# Side-chain substitutions in a 63-residue minibinder

The target is a putative auto-transporter adhesin head GIN domain-containing protein from Spirosoma, possibly represented here by a single domain.

Target sequence: MGLNKTHDMQKHTSLGTLILLLVTLVKGYGQATETRPIQSFNGIKTDGLVQVHLQQGEKESLKLVVKGIGLKDIITSVENNVLTVKTEGDYNGEEINVYVTYRQLKSIAVDGASKLFGKSTIKSKTLAIATSGAGDAFLTVDVDDLQIAMTGAGNLTIGGRAKSEKIVTTGPINGSLNKSGLITAK

Starting binder sequence: MTEIIFSPNLSAIIEEDDDGNVKATIIQRGEVDPDFIESVYRQLQRILKDRPNVEITYEERPQ

Predicted complex (target, then binder):
């Protein structure tokens, strides 16, 4: 590092920096973990080659777990109450897992080649789910009104129940009406 | 109740009663290629094939 920087700049090789450097050096054999602060949200959008794991809880939180070699920009930002989780840059075999705790969800959008896994039943009056590209979502819901918009070739697997369901699709439906009256599209 | 919108001019409403019987109504609103309507009918048959009693009907409605 070209410092011309005096002793203040040269003291920034801290324990945190050493841990980050060590993780970078063994990226192909291990994993890096990062917790990020996020603002409150009630919608989520996923894009790029990322696996997102959703869980309901009392406080919103986000944790990244990245395995593999390469450089990726992983965007985790909240705008207009929508959390965006997406990857930018070249894919080099990285396995990117993002663990998100939400309080309530009203909207989910899955795009690119992202995968979204719900561990908790999503309870809401209205839930809107949009899939496009080759994205996949695996969710359980307990809602009054479920709205689904499907374009592209992704898979949407929804369990649970809805009092009413509206599906807008640009392609054929490859599912069946489940015991709860929901159509699982494929 | 499930509503599926295939295009602005073609949709279907799927209703299940308390006994598990299903009624699906194909709704045409304006001009639709008859082959597309037939495709929707076959898709509904496939989606509903495991239900005990299925009625699929067709309605034309104004735009």
């Amino acid at each position: 590092m070209g410092l011309n920087k005096t002793h203040d700049m040269q003291k920034h090789t801290s324990l945190g920096t050493l841990i980050l450097l060590l993780v970078t050096l063994v990226k192909g054999y291990g994993q890096a973990t990062e917790t990020r602060p996020i603002q409150s949200f009630n919608g989520i959008k996923t894009d790029g080659l990322v696996q997102v794991h959703l869980q309901q809880g009392e406080k919103e939180s986000l944790k990244l777990v990245v395995k593999g070699i390469g450089l990726k920009d992983i965007i985790t930002s909240v705008e207009n109450n929508v959390l965006t989780v997406k990857t930018e840059g070249d894919y080099n075999g990285e396995e990117i897992n993002v663990y998100v705790t939400y309080r309530q969800l009203k909207s989910i959008a899955v795009d690119g080649a992202s995968k979204l896994f719900g561990k908790s039943t999503i309870k809401s009056k209205t839930l809107a789910i949009a899939t496009s590209g080759a994205g996949d979502a695996f969710l359980t819901v307990d809602v009054d009104d479920l709205q689904i918009a499907m374009t592209g070739a992704g898979n949407l697997t929804i369990g649970g129940r809805a009092k009413s369901e509206k599906i807008v699709t640009t392609g054929p439906i490859n599912g069946s009406l489940n015991k709860s009256g929901l159509i699982t599209a494929k | 109740m499930t509503e599926i919108i295939f295009s602005p001019n073609l949709s279907a409403i799927i209703e299940e009663d308390d006994d598990g019987n299903v009624k699906a109504t194909i709704i045409q609103r304006g001009e639709v290629d008859p082959d597309f309507i037939e495709s929707v009918y076959r898709q509904l048959q496939r989606i509903l094939k495991d239900r005990p009693n299925v009625e699929i009907t067709y309605e034309e409605r104004p735009q």

All structures and effects described here are computer predictions, and none has been confirmed by experiment.

## Round 1: Phe36 to Lys

Changing binder Phe36 to Lys greatly improves predicted binding. The position lies in the binder's helix, and neither side chain makes steady contact with the target, so the contacts do not explain the gain. A charged, helix-friendly lysine may suit the binder's own fold better. This variant becomes the parent sequence, against which new substitutions are compared.

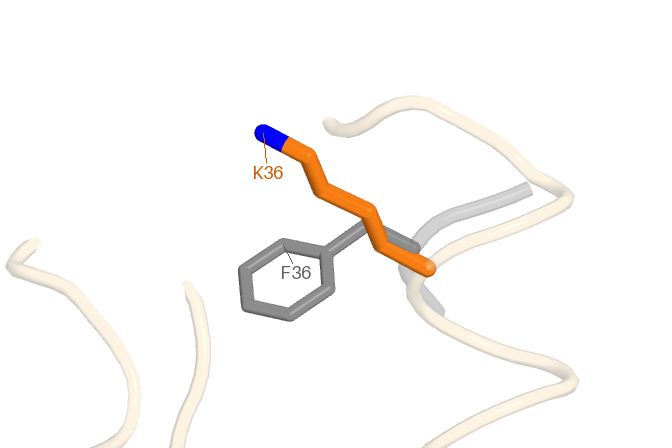
Phe36 to Lys, with the old side chain gray and the new one orange; target residues, blue in the close-ups, are too distant to appear here. These views use one predicted model apiece and draw its polar contacts as dashes; the text counts only contacts that most of the models share.

## Round 2: Arg46 to Leu, Ile47 to Arg, Arg51 to Met

Together, these substitutions sharply reduce predicted binding. In the parent, helix residue Ile47 rests against target Ile173, Ser176 and Ile183 and forms a backbone hydrogen bond with target Leu177. Arg47 only grazes the target, and Leu46 loses the light contacts of Arg46. In the following loop, Met51 trades a hydrogen bond to the backbone of target Asn178 for contact with target Leu182.

The binder also changes position, losing contacts from Met1, Thr2 and Leu48. A charge on a largely nonpolar patch is a plausible cause, but the three effects cannot be separated. The parent sequence is retained.

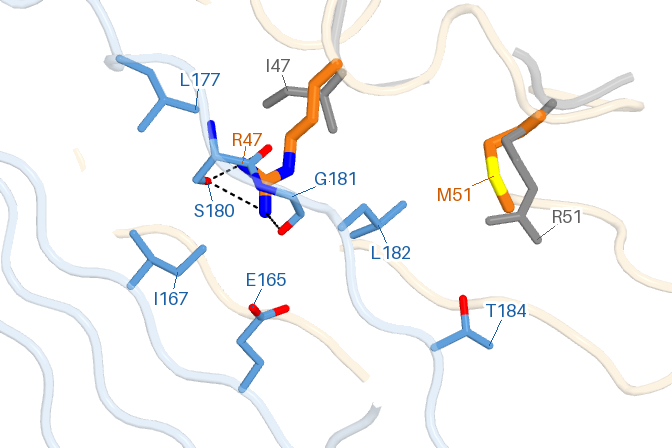
Ile47 to Arg and Arg51 to Met, with the old binder laid onto the new pose near target Glu165, Ile167, Leu177 and Leu182.

## Round 3: Thr2 to Ile

With Thr2 changed to Ile, predicted binding is essentially unchanged. Thr2, in the binder's first strand, lies against target Glu165 and Ile183 and hydrogen bonds to Glu165 and the backbone of Gly181. Isoleucine keeps the packing but gives up the hydrogen bonds, while binder Glu3 gains contact with target Lys166. The hydroxyl therefore seems dispensable when a similarly branched side chain takes its place. Thr2 stays in the parent sequence.

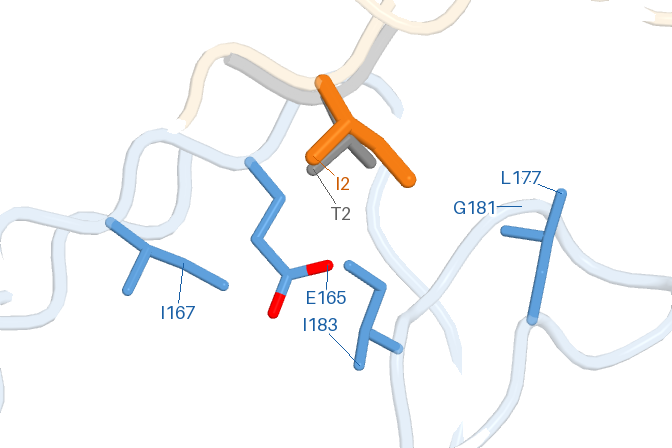
Thr2 to Ile, beside target Glu165, Ile167, Leu177, Gly181 and Ile183.

## Round 4: Ile5 to Gln

Replacing Ile5 with Gln is expected to hurt binding badly. Ile5 belongs to the binder's first strand, pairing through its backbone with target Ile167 and Thr169 while its side chain covers Val168. Glutamine preserves these contacts, although binder Arg51 loses its hydrogen bond to target Asn178. The local contacts thus explain little. A flexible, polar side chain probably covers valine less well and gives the strand less support. The substitution is dropped.

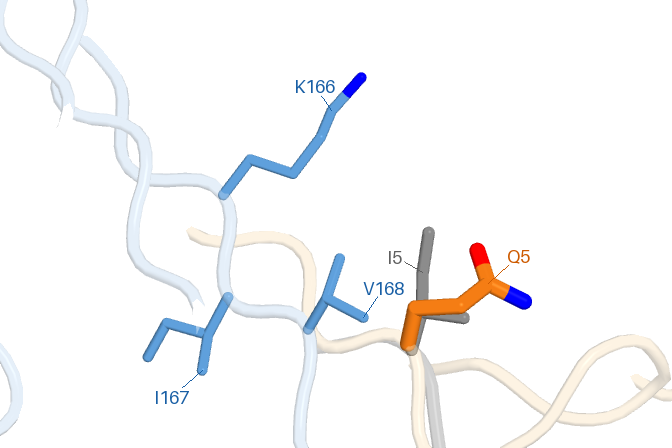
Ile5 to Gln, beside target Lys166, Ile167 and Val168.

## Round 5: Thr2 to Gly, Glu16 to Leu, Gln43 to Tyr

Predicted binding is greatly reduced by this combination, and the binder can no longer be placed reliably. Glycine removes the side chain that meets target Glu165 and Ile183, and it generally weakens strands. Tyrosine replaces a helix glutamine that touches target Pro172 and hydrogen bonds to the backbone of Ile173. Glu16, in the binder's second strand, only brushes the target in the parent. Any of the three could contribute, and none is kept.

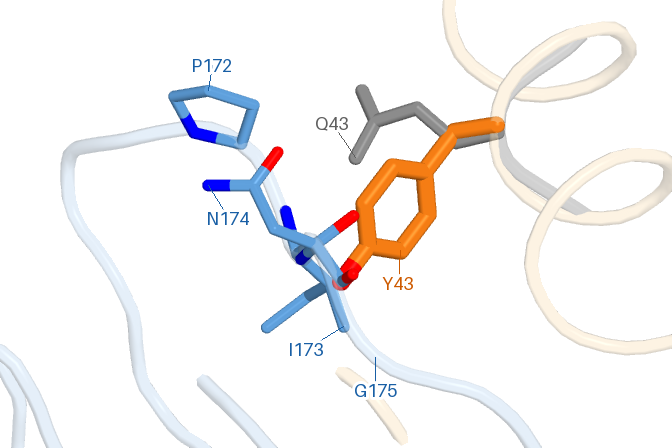
Gln43 to Tyr, with the variant laid onto the earlier pose near target Pro172, Ile173, Asn174 and Gly175.

## Round 6: Thr2 to Phe

Changing Thr2 to Phe causes a large drop in predicted binding. The ring touches target Glu165, Leu177 and Gly181, but the threonine's hydrogen bonds and its contact with target Ile183 disappear. Isoleucine also lacks those hydrogen bonds and is tolerated, so the likelier problem is shape: a compact, branched side chain fits against Ile183 where a broad ring does not. The parent sequence stands.

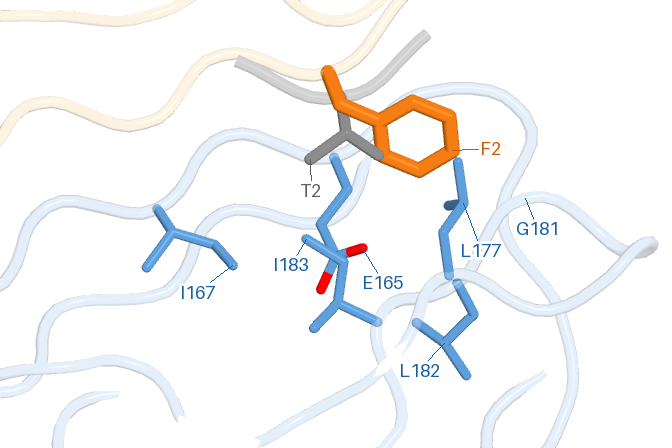
Thr2 to Phe, among target Glu165, Leu177, Gly181 and Ile183.

## Round 7: Ile5 to Phe

Predicted binding is reduced when Ile5 becomes Phe, though less severely than with glutamine. Phenylalanine maintains the strand pairing and the contact with target Val168, and it also reaches target Lys166. An added contact is thus no guarantee of improvement. Nonpolar bulk may replace part of what isoleucine offers, without the branching near the backbone that favors a strand. Ile5 is retained.

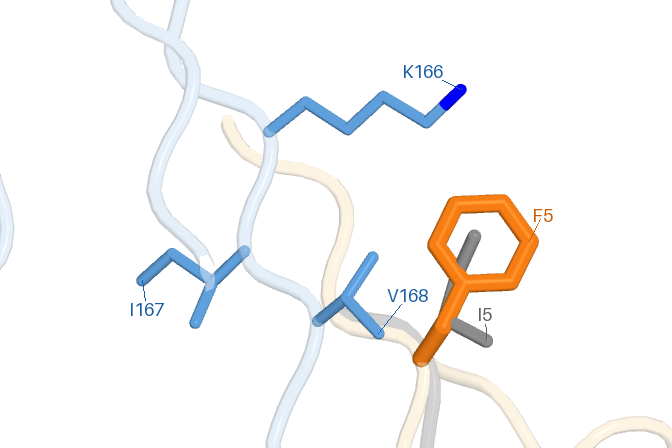
Ile5 to Phe, next to target Lys166, Ile167 and Val168.

## Round 8: Ile14 to Tyr, Val22 to Trp, Gln43 to Arg

This set is expected to hurt binding severely. In the parent, Ile14 in the second strand lightly touches target Leu177 and Ile183, and Val22 in the third sits against Leu177. Neither aromatic replacement keeps a steady target contact. Arg43 loses glutamine's contact with target Pro172 and its hydrogen bond to Ile173, which it now only skims.

The binder settles differently, with Thr2 parting from target Gly181 and Ile183, and Ile47 from target Ser176. The larger side chains may disturb the binding face, although none is tested alone. All three are discarded.

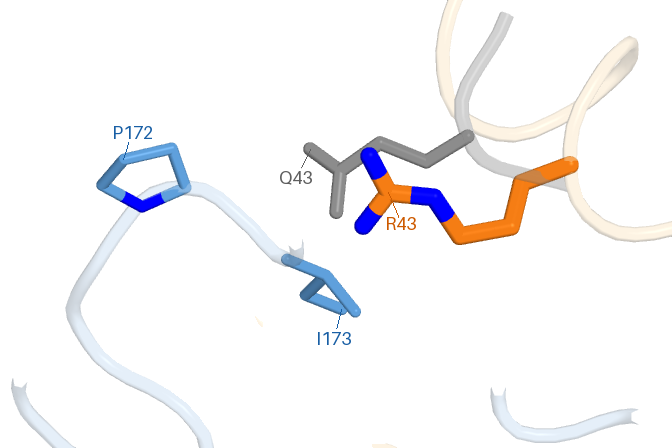
Gln43 to Arg, near target Pro172 and Ile173.

## Round 9: Ile47 to His

On its own, Ile47 to His greatly reduces predicted binding. Histidine touches target Leu177 and Ile183 but loses Ile173, Ser176 and the backbone hydrogen bond to Leu177. Elsewhere, binder Thr2, Gln43 and Arg51 lose their links to target Gly181, Pro172 and Asn178, respectively. A flat, polar ring appears to fit poorly between the target's isoleucines, with consequences across the interface. The parent sequence keeps Ile47.

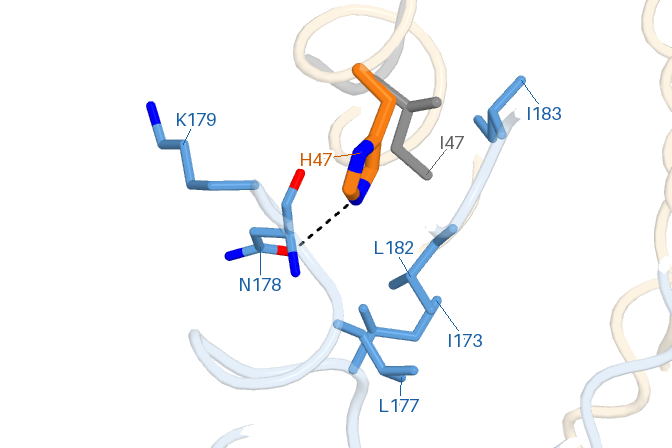
Ile47 to His, with the old binder laid onto the new pose near target Ile173, Leu177, Asn178 and Ile183.

## Round 10: Ile4 to Leu, Phe6 to Asp, Arg51 to Tyr

Predicted binding falls steeply with these substitutions, and no dependable arrangement of the complex emerges. In the parent's first strand, Ile4 lies against target Ile167 and Ile183, while Phe6 just reaches target Thr169. Leucine and especially aspartate favor strands less than the residues they replace. Tyrosine also displaces the arginine that bonds to the backbone of target Asn178. The loss cannot be assigned to one change, and the parent sequence remains.

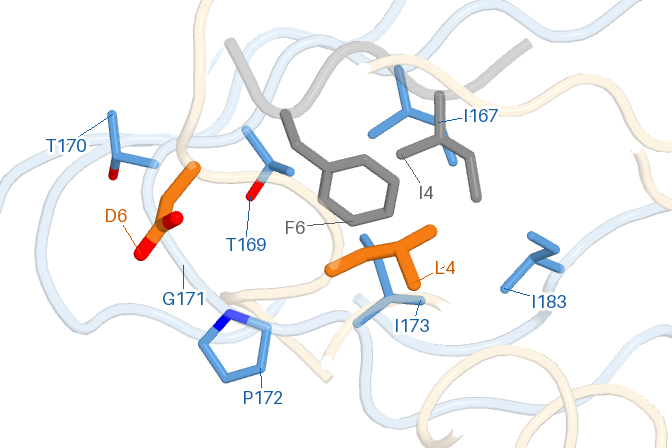
Ile4 to Leu and Phe6 to Asp, with the variant laid onto the earlier pose near target Ile167, Thr169, Ile173 and Ile183.

## Round 11: Phe6 to Ala, Arg46 to Met, Ile47 to Tyr

These changes are expected to hurt binding greatly, and the binder's placement is uncertain. Alanine removes the ring near target Thr169, and methionine removes the charge beside target Ile173, Asn174 and Gly175. Tyrosine puts a large ring where Ile47 meets target Ile173 and Ile183. That may repeat the difficulty seen with histidine, but the other substitutions could also matter. None is carried forward.

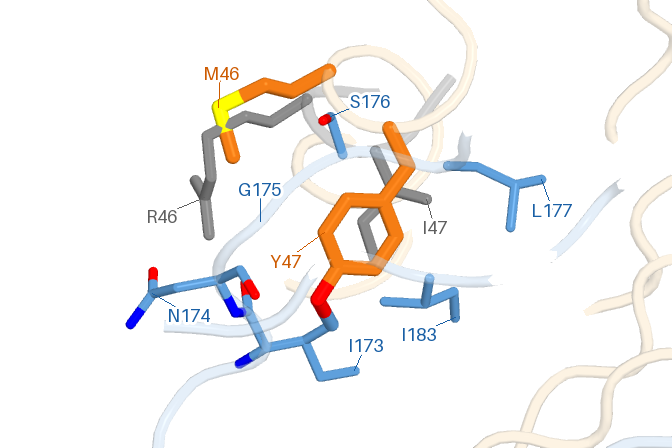
Ile47 to Tyr and Arg46 to Met, beside target residues Ile173 through Leu177 and Ile183.

## Round 12: Thr2 to Ile, Ala12 to Val, Ile37 to Val

Predicted binding is improved by this combination. As before, Ile2 keeps contact with target Glu165 and Ile183 without threonine's hydrogen bonds. Positions 12, in the second strand, and 37, in the helix, have no steady target contact before or after. However, binder Phe6 now settles against target Ile173.

Since Thr2 to Ile is neutral alone, the gain probably involves one or both valines, perhaps through adjustments within the binder. Their separate roles are unresolved. All three substitutions enter the parent sequence.

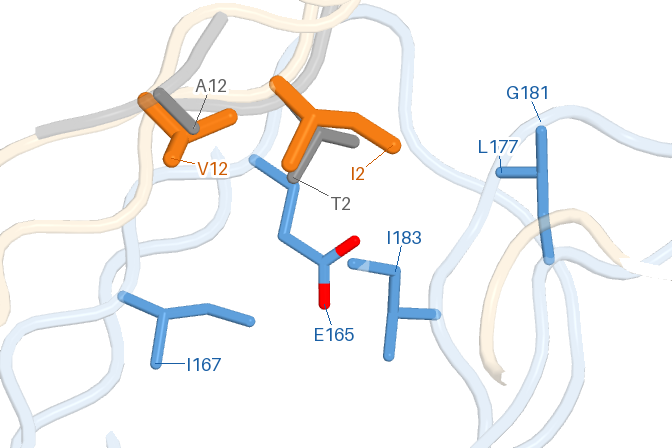
Thr2 to Ile and Ala12 to Val, shown with target Glu165, Ile167, Leu177, Gly181 and Ile183.

## Round 13: Ile5 to Thr

Substituting Thr for Ile5 sharply reduces predicted binding and leaves the binder without a reliable position. Threonine shares isoleucine's branching but is smaller and polar. Branching alone thus seems insufficient for the residue that covers target Val168, and nonpolar surface probably matters too. The parent sequence is kept.

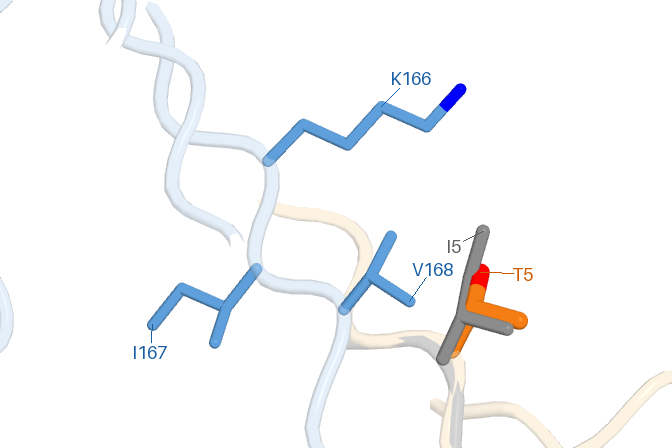
Ile5 to Thr, with the variant laid onto the earlier pose beside target Lys166, Ile167 and Val168.

## Round 14: Ile5 to Ser

A large loss of predicted binding follows the change of Ile5 to Ser, again with no trustworthy model of the complex. Serine offers neither branching nor much surface to set against target Val168. Although the pairing with target Ile167 and Thr169 uses backbone atoms, it appears to depend on a suitable side chain. Ile5 stays.

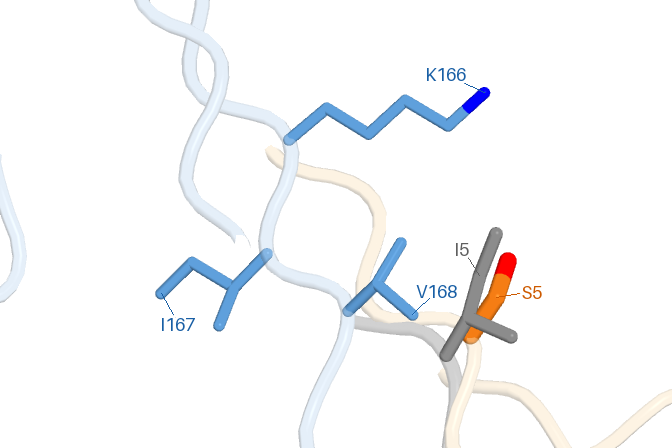
Ile5 to Ser, with the variant overlaid on the earlier pose near target Lys166, Ile167 and Val168.

## Round 15: Ile2 to Leu, Ile5 to Met, Phe6 to Tyr

Predicted binding is greatly reduced by these first-strand substitutions, and the binding arrangement is unresolved. The parent residues meet target Glu165 and Ile183 (Ile2), Val168 (Ile5), and Thr169 and Ile173 (Phe6). Each change looks conservative, but together they remove strand-favoring branching at two positions and add a hydroxyl near a nonpolar contact. Their individual costs are unknown, and the set is dropped.

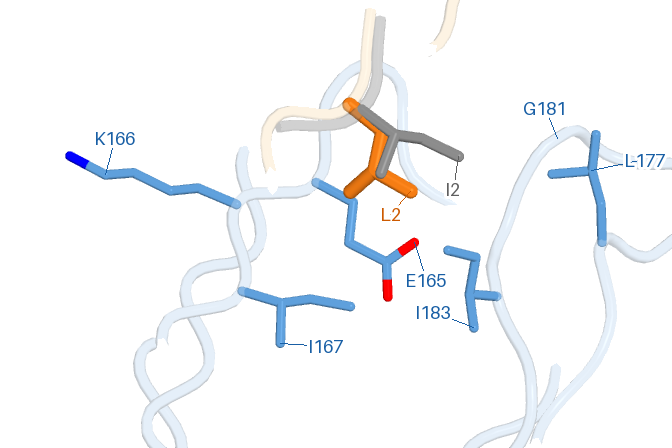
Ile2 to Leu, with the variant laid onto the earlier pose near target Glu165, Ile167, Leu177 and Ile183.

## Round 16: Phe6 to Val

Changing Phe6 to Val is expected to hurt binding heavily, and the binder cannot be positioned with confidence. Valine is nonpolar and suits strands, so those properties are evidently not enough here. It is probably too short to span target Thr169 and Ile173 as the parent's ring does. Phe6 is retained.

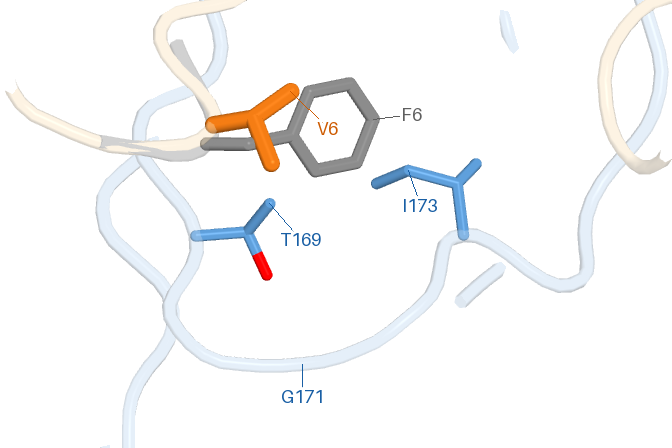
Phe6 to Val, with the variant laid onto the earlier pose beside target Thr169, Gly171 and Ile173.

## Round 17: Ile5 to Tyr, Phe6 to Gln, Ile47 to Leu

This combination reduces predicted binding. Tyr5 keeps the strand pairing and touches target Lys166 and Val168, much as Phe5 does. Gln6 still reaches target Ile173 and hydrogen bonds to the backbone of Thr169 and Gly171, consistent with length being useful here. Leu47 keeps target Ser176 and Ile183 and adds Gly175, but loses Ile173 and the backbone bond to Leu177. The new contacts apparently do not offset the costs, which cannot be divided among the substitutions. The parent sequence stands.

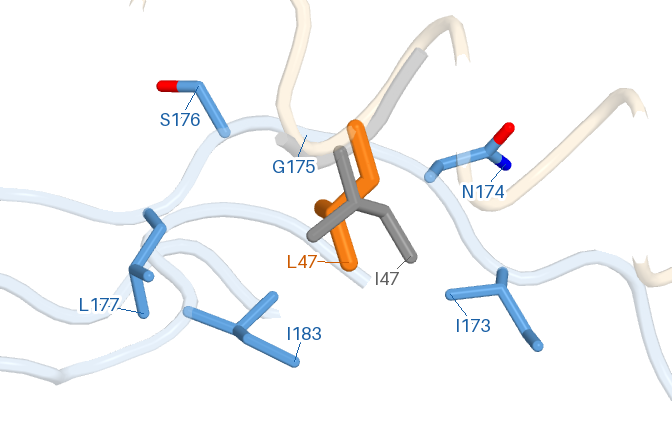
Ile47 to Leu, among target residues Ile173 through Leu177 and Ile183.

## The resulting design

The best design is the variant from round 12, carrying Thr2 to Ile, Ala12 to Val, Phe36 to Lys and Ile37 to Val. Its predicted binding is greatly improved over the start, and its interface is modelled with confidence.

Final binder sequence: MIEIIFSPNLSVIIEEDDDGNVKATIIQRGEVDPDKVESVYRQLQRILKDRPNVEITYEERPQ

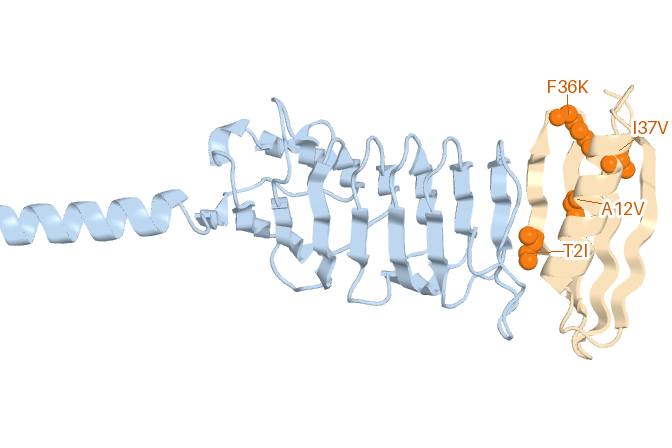
The final complex, with the target pale blue, the binder pale orange and side chains that differ from the start shown as orange spheres.

## What the target wants from a binder

The predictions favor a binder strand whose Met1, Glu3 and Ile5 pair through the backbone with target Lys163, Glu165, Ile167 and Thr169. Binder position 5 does best with isoleucine, branched and nonpolar, over target Val168. Position 2 suits a compact threonine or isoleucine against target Ile183, and position 6 suits phenylalanine, which reaches target Ile173. Binder Ile4 meets target Ile167, Ile173 and Ile183, though it is never varied alone.

The binder's helix supplies the other main contact surface, with Ile47 between target Ile173 and Ile183, and Leu48 against target Leu177. Around them, binder Gln43 and Arg46 hydrogen bond to the backbone of target Ile173, and loop residue Arg51 to that of Asn178. The value of these polar side chains is less certain because they change only in combinations.

The predictions disfavor polar or aromatic residues at binder position 5, phenylalanine at 2, a short side chain at 6, and histidine at 47, where other replacements also fare poorly in combination. They favor preserving the closely fitted interface and seeking gains at positions outside it, as with Lys36.